Reading a nanobody interface with a DUF2493 protein

The target is a DUF2493 domain-containing protein from an unclassified member of the Caudoviricetes, the tailed phages. Its binding site spans strands, helices and loops, and mixes hydrophobic side chains with charged and polar ones.

Target sequence: MIALVTGGREYRDRRELYGVLDKLHAERSFKFLVHGGARGADRMAHKWAKERGVQPVAMEALWDTEGDPAGTNRNLRMYEFAKPELIIAFSGGRGTANMMKVGYDAKRAGDPVEIIDVEDLSYA

Starting nanobody sequence: EVQLVESGGGLVQPGRSLTLSCAASGFTFSNEQMGWYRQAPGKQRELVAAIDGLGTLYADSVKGRFTISRDNAKNSIYLQMNSLRPEDTALYYCAAILFDYLLEYWGQGTQVTVSS

All structures and outcomes here are computed predictions about the interface, not measurements. Residues are numbered sequentially along each chain, without an antibody numbering scheme.

At the start, the binder's CDR1 loop lies against target V57 and A58, its CDR2 against F32, Q55 and F81, and its CDR3 near R43, H46 and E60. Each round is compared with the working design, the best variant so far.

Round 1. Would swapping the working design for a variant with L to R at position 103 improve our hit against the target?

Prediction: No, it's a lateral change. Neither leucine nor arginine keeps a steady hold on the target from this CDR3 position, which may be why such different side chains fare alike. The starting design stays.

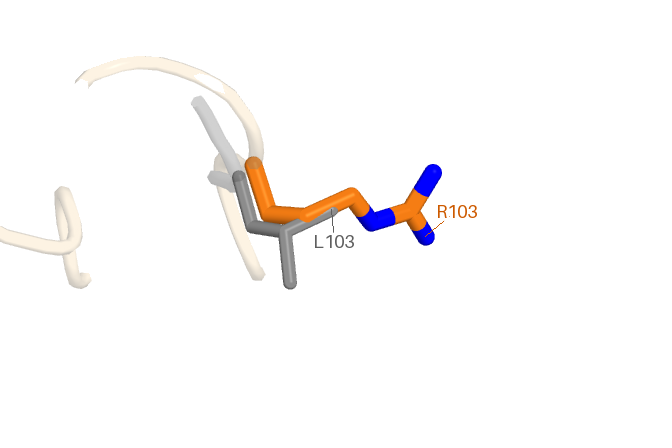
L to R at position 103, with the old side chain gray and the new one orange; target residues, blue in close-ups, are too distant to appear. These views use one predicted model apiece and draw its polar contacts as dashes; some don't hold up in repeat predictions, and the text doesn't count them.

Round 2. Would L to R at position 103 together with E to T at position 104 help or hurt the interaction?

Prediction: Help, by a lot. Binder E104 puts a negative charge beside the negative target E60. Threonine removes that charge and hydrogen bonds to E60 through both backbone and side chain. Binder R103 only grazes E60, and binder F99 loses its packing on target H35 and G37. Since the arginine alone makes little difference, replacing repulsion with hydrogen bonding at 104 is the likely cause. Both changes carry forward.

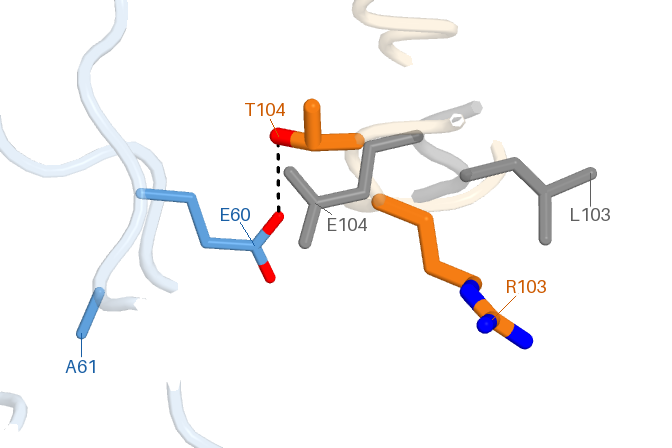
E to T at position 104 and L to R at position 103, with target E60 and A61.

Round 3. If we made D to V at position 52 and L to F at position 57, would binding suffer?

Prediction: Yes, badly. In CDR2, valine still rests against target Q55 but cannot replace the aspartate's salt bridge to target K50. Phenylalanine keeps the leucine's contacts with target F32 and F81 and adds V57. The binder shifts, however, and its N31 loses a backbone hydrogen bond to K50. The lost charge, the added bulk or both could be responsible, and neither change is kept.

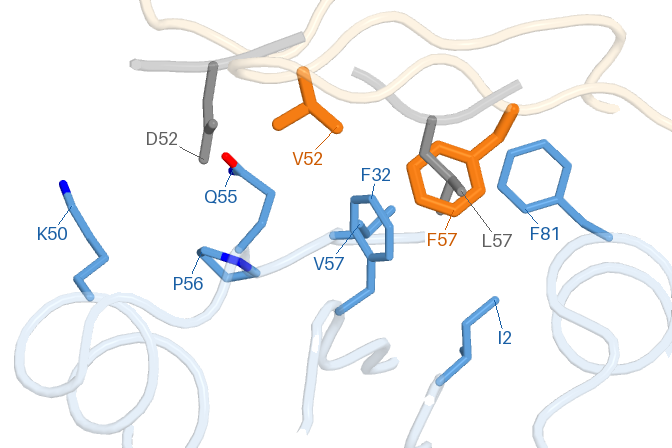
D to V at position 52 and L to F at position 57, with target F32, K50, Q55 and F81.

Round 4. After F to G at position 99, how well does this binder bind?

Prediction: Probably better than before. This CDR3 position gives up its ring contact with target H46, and glycine makes no lasting contact. Elsewhere, binder Y101 settles against target R43, and the backbone of binder R45 hydrogen bonds to target R77. Those gains may outweigh the ring in this version of the loop. G99 joins the working design.

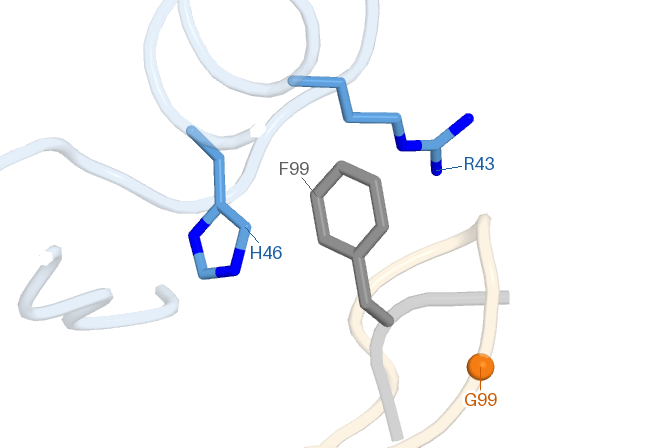
F to G at position 99, with target R43 and H46.

Round 5. Could you say whether, after T to N at position 104, the binder attaches better than before?

Prediction: No, it attaches less well. Threonine's hydrogen bonds to target E60 disappear, and asparagine hardly meets that residue. Both side chains are neutral and polar, so the geometry of the threonine seems to matter. T104 stays.

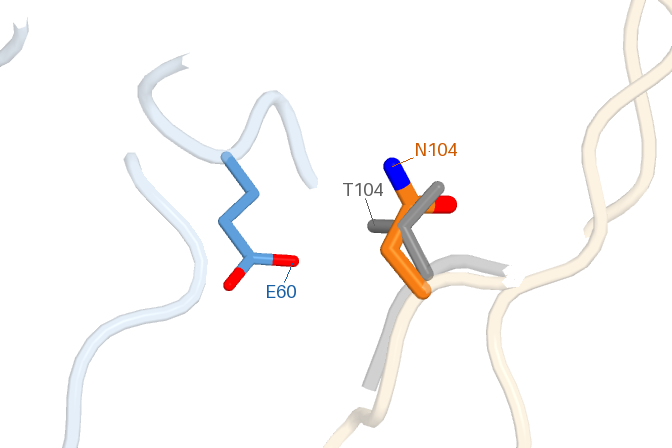
T to N at position 104, with target E60.

Round 6. Would a variant with T to V at position 56 improve on the working design?

Prediction: No, it's a sideways move. This CDR2 residue hydrogen bonds to target Q55 through its backbone, and the similarly shaped valine does the same. The hydroxyl appears dispensable, but the working design keeps T56.

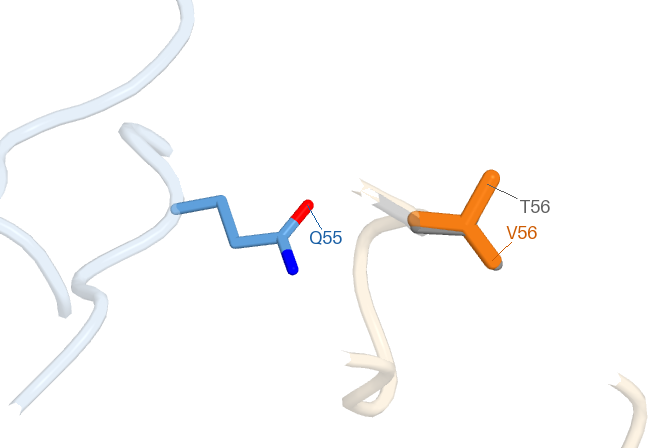
T to V at position 56, with target Q55.

Round 7. Would G to L at position 55 help or hurt the interaction with the target?

Prediction: Hurt, severely. Binder G55, in CDR2, makes a backbone hydrogen bond to target Q55. With leucine, the binder cannot be placed reliably, so there are no new contacts to read. Glycine may allow a turn or close approach that suits larger residues poorly. It stays.

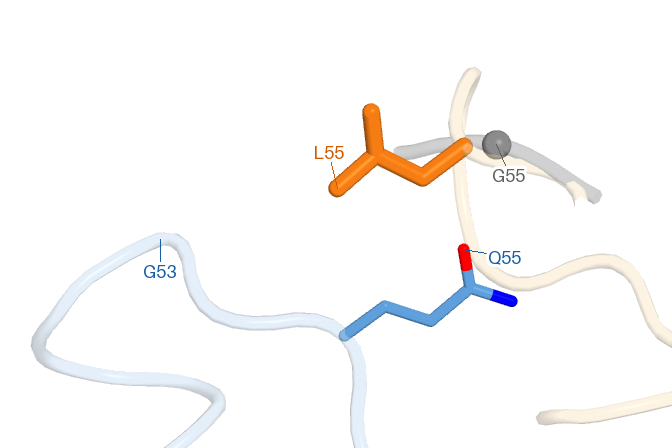
G to L at binder position 55, with target G53 and Q55.

Round 8. If we made D to T at position 52, G to A at position 99 and L to E at position 102, would binding suffer?

Prediction: Yes, greatly. Binder T52 trades packing on target Q55 for a hydrogen bond, and A99 just brushes target R43. In CDR3, L102 lies against target R43 and H46, whereas glutamate only skims R39, R43 and E60, forming no salt bridge despite the nearby arginines. Binder L54 also loses its packing on target G53 and V54. Lost packing is a plausible cause, though no single change can be blamed. None is kept.

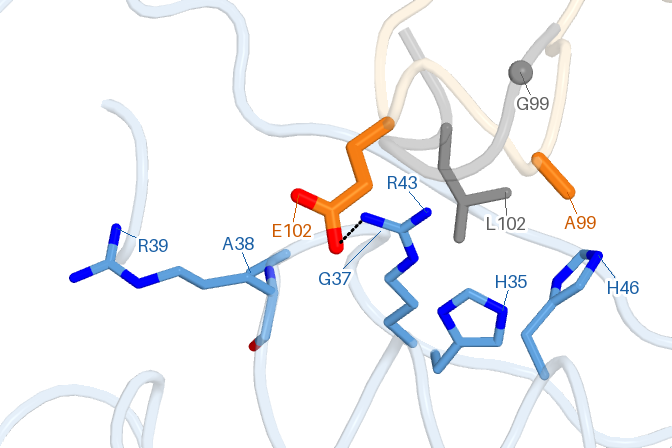
L to E at position 102 and G to A at position 99, with target R39, R43 and H46.

Round 9. After L to G at position 54, I to Y at position 97 and G to F at position 99, how well does the binder bind?

Prediction: Probably better than before. In CDR3, I97 scarcely reaches target A58, while tyrosine lies against G37, H46 and A58 and hydrogen bonds to the G37 backbone. The returning F99 meets target R43, H46 and K47, although binder Y101 lets go of R43. In CDR2, G54 gives up the leucine's packing along target G53 to Q55. The two rings may work together, which would reconcile this with round 4, but the changes are not tested separately. All three carry forward.

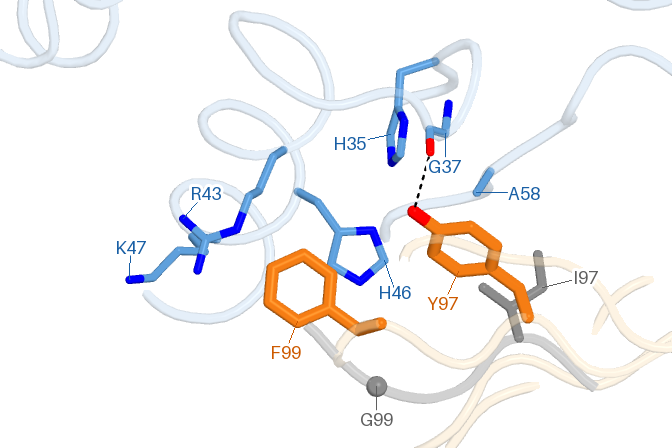
I to Y at position 97 and G to F at position 99, with target G37, R43, H46, K47 and A58.

Round 10. After L to R at position 102, would you say the binder attaches better?

Prediction: No, it attaches less well. Leucine rests on target R39 and R43, while arginine moves to A38 and R39. Binder Y97 loses its hydrogen bond to target G37, and a new salt bridge from binder D60 to target K83 evidently does not compensate. A positive side chain probably sits poorly among these arginines. L102 stays.

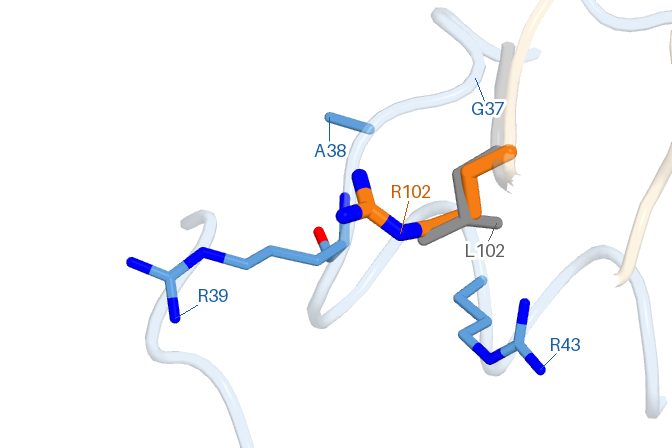
L to R at position 102, with target A38, R39 and R43.

Round 11. Would switching to a variant with G to F at position 54, Y to A at position 58 and T to K at position 104 improve our hit?

Prediction: No, a major setback. In the working design, G54 and Y58 of CDR2 lightly touch target Q55 and F81 respectively, and T104 hydrogen bonds to target E60. The variant has no trustworthy placement. Round 5 makes the loss of threonine a suspect, though the other changes may contribute. All are dropped.

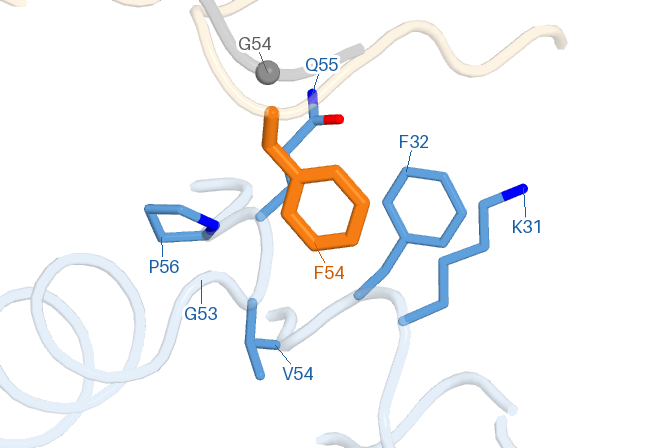
G to F at position 54, overlaid on the working design's pose, with target F32, G53, V54 and Q55.

Round 12. Would D to L at position 52, G to E at position 54 and Y to R at position 97 help or hurt?

Prediction: Hurt, by a wide margin. The changes remove the binder aspartate that pairs with target K50, add a charge near target Q55, and replace the ring lying against target G37, H46 and A58. Where this variant sits is uncertain, so contacts cannot tell us which matters most. The working design stands.

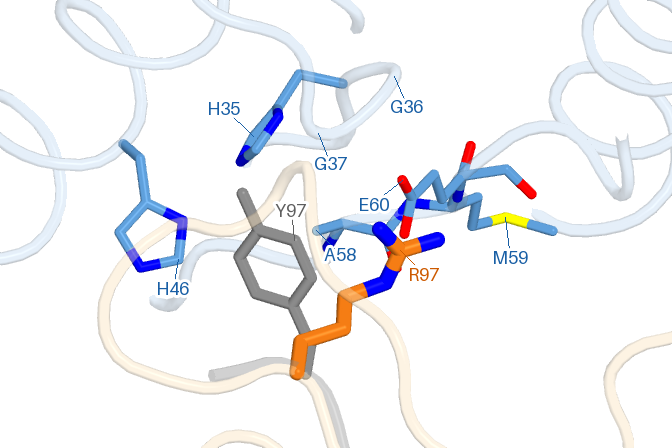
Y to R at position 97, overlaid on the working design's pose, with target G37, H46 and A58.

Round 13. With L to N at position 57, F to H at position 99 and L to I at position 102, would binding suffer?

Prediction: Yes, heavily. Beforehand, binder L57 covers target I2, F32 and F81, while binder F99 and L102 flank target R43. No dependable arrangement emerges for the variant. Polar asparagine is plausibly a poor match for that hydrophobic patch, but a more polar ring at 99 and different branching at 102 could also cost. None is kept.

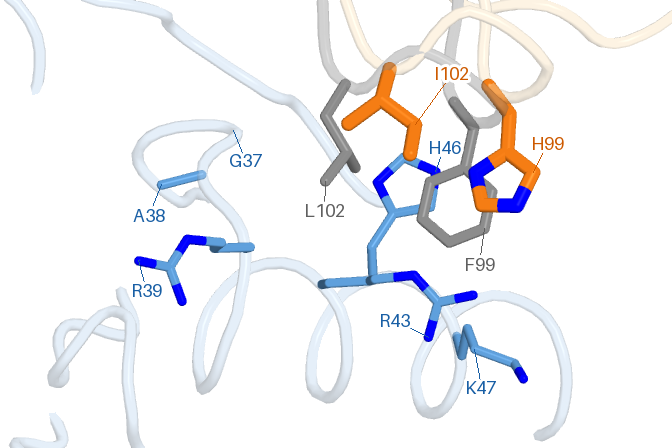
L to I at position 102 and F to H at position 99, overlaid on the working design's pose, with target R39, R43, H46 and K47.

Round 14. After G to Q at position 55 and Y to F at position 97, how well does the binder bind?

Prediction: Probably less well than before. The binder's new glutamine keeps the backbone hydrogen bond to target Q55 and adds packing there, while binder L57 loses touch with target I2. F97 preserves the ring contacts but lacks the hydroxyl to bond with target G37. That missing bond may explain the decline, as may the loss of glycine. Both changes are set aside.

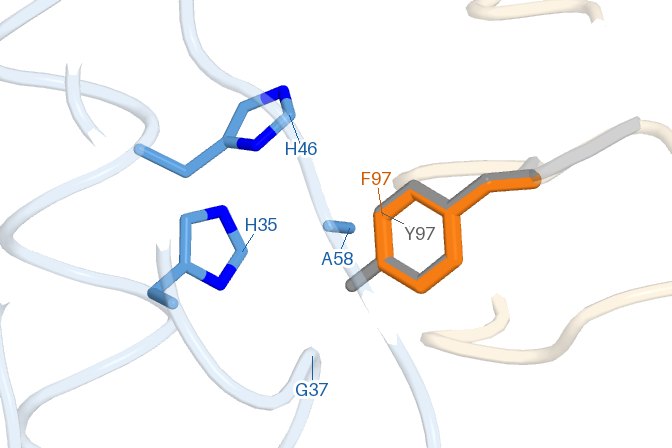
Y to F at position 97, with target G37, H46 and A58.

Round 15. Could you say whether the binder attaches better after A to V at position 50, G to A at position 55 and F to V at position 99?

Prediction: No, it attaches less well. In CDR2, V50 firms up a faint contact with target V57, and A55 leans on target F32 and Q55 but loses glycine's backbone hydrogen bond. V99 retains target H46 without reaching R43 or K47. The added packing apparently fails to cover these losses, and the working design stays.

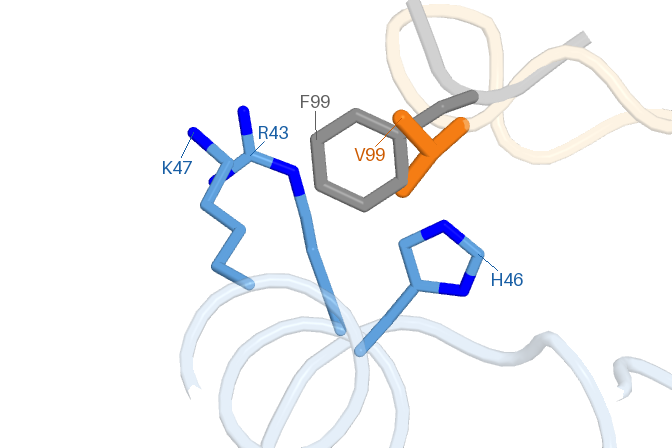
F to V at position 99, with target R43, H46 and K47.

Round 16. Would swapping the working design for a variant with Q to V at position 33 improve our hit?

Prediction: No, a setback. In CDR1, Q33 lies along target V57 and A58 and hydrogen bonds to the A58 backbone. The shorter, nonpolar valine meets target P56 instead, and binder F99 loses target K47. Despite some new contacts elsewhere, glutamine's reach and amide seem better suited to this strand. Q33 stays.

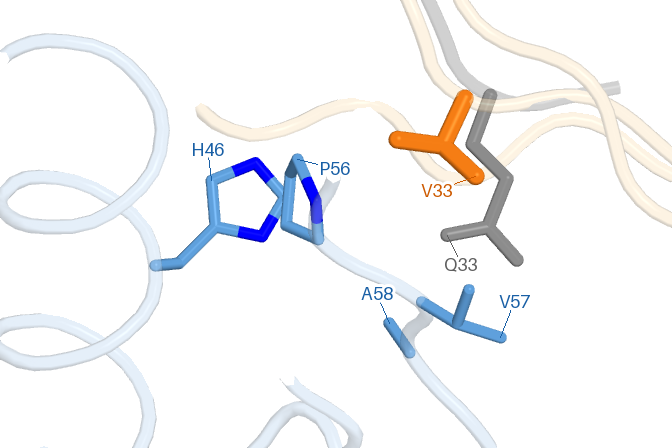
Q to V at position 33, with target P56, V57 and A58.

The best design of the series is the one from round 9, with a confidently modelled interface and far better predicted binding than the start. It carries L to G at position 54, I to Y at position 97, L to R at position 103 and E to T at position 104.

Final sequence: EVQLVESGGGLVQPGRSLTLSCAASGFTFSNEQMGWYRQAPGKQRELVAAIDGGGTLYADSVKGRFTISRDNAKNSIYLQMNSLRPEDTALYYCAAYLFDYLRTYWGQGTQVTVSS

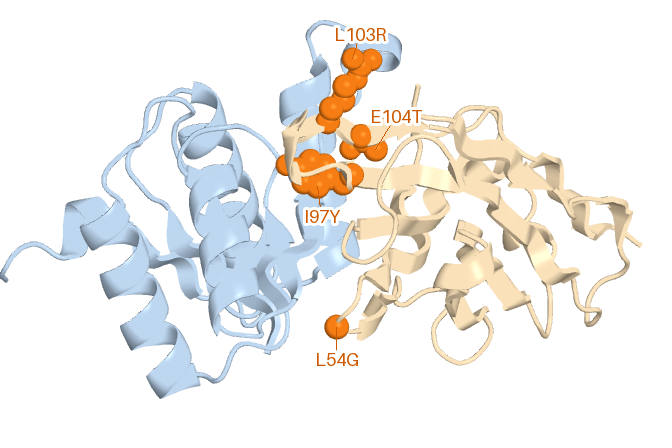
The final complex, with the target pale blue, the binder pale orange and side chains that differ from the start as orange spheres.

In CDR3, the predictions favor threonine at 104 to hydrogen bond with target E60, and leucine at 102 against target R39 and R43. They also favor tyrosine at 97, reaching the target G37 backbone, alongside phenylalanine at 99, although that evidence comes from combined changes and glycine does better at 99 in an earlier setting.

Elsewhere, the favored binder has glutamine at 33 for the target A58 backbone and glycine at 55 beside target Q55. Less directly, the predictions support aspartate at 52 for target K50 and leucine at 57 for the hydrophobic patch around target F81, which framework L47 also covers. Binder positions 56 and 103 tolerate the changes tried. The choices to avoid are glutamate or asparagine at 104, arginine and possibly glutamate at 102, bulk at 55, and a short nonpolar side chain at 33.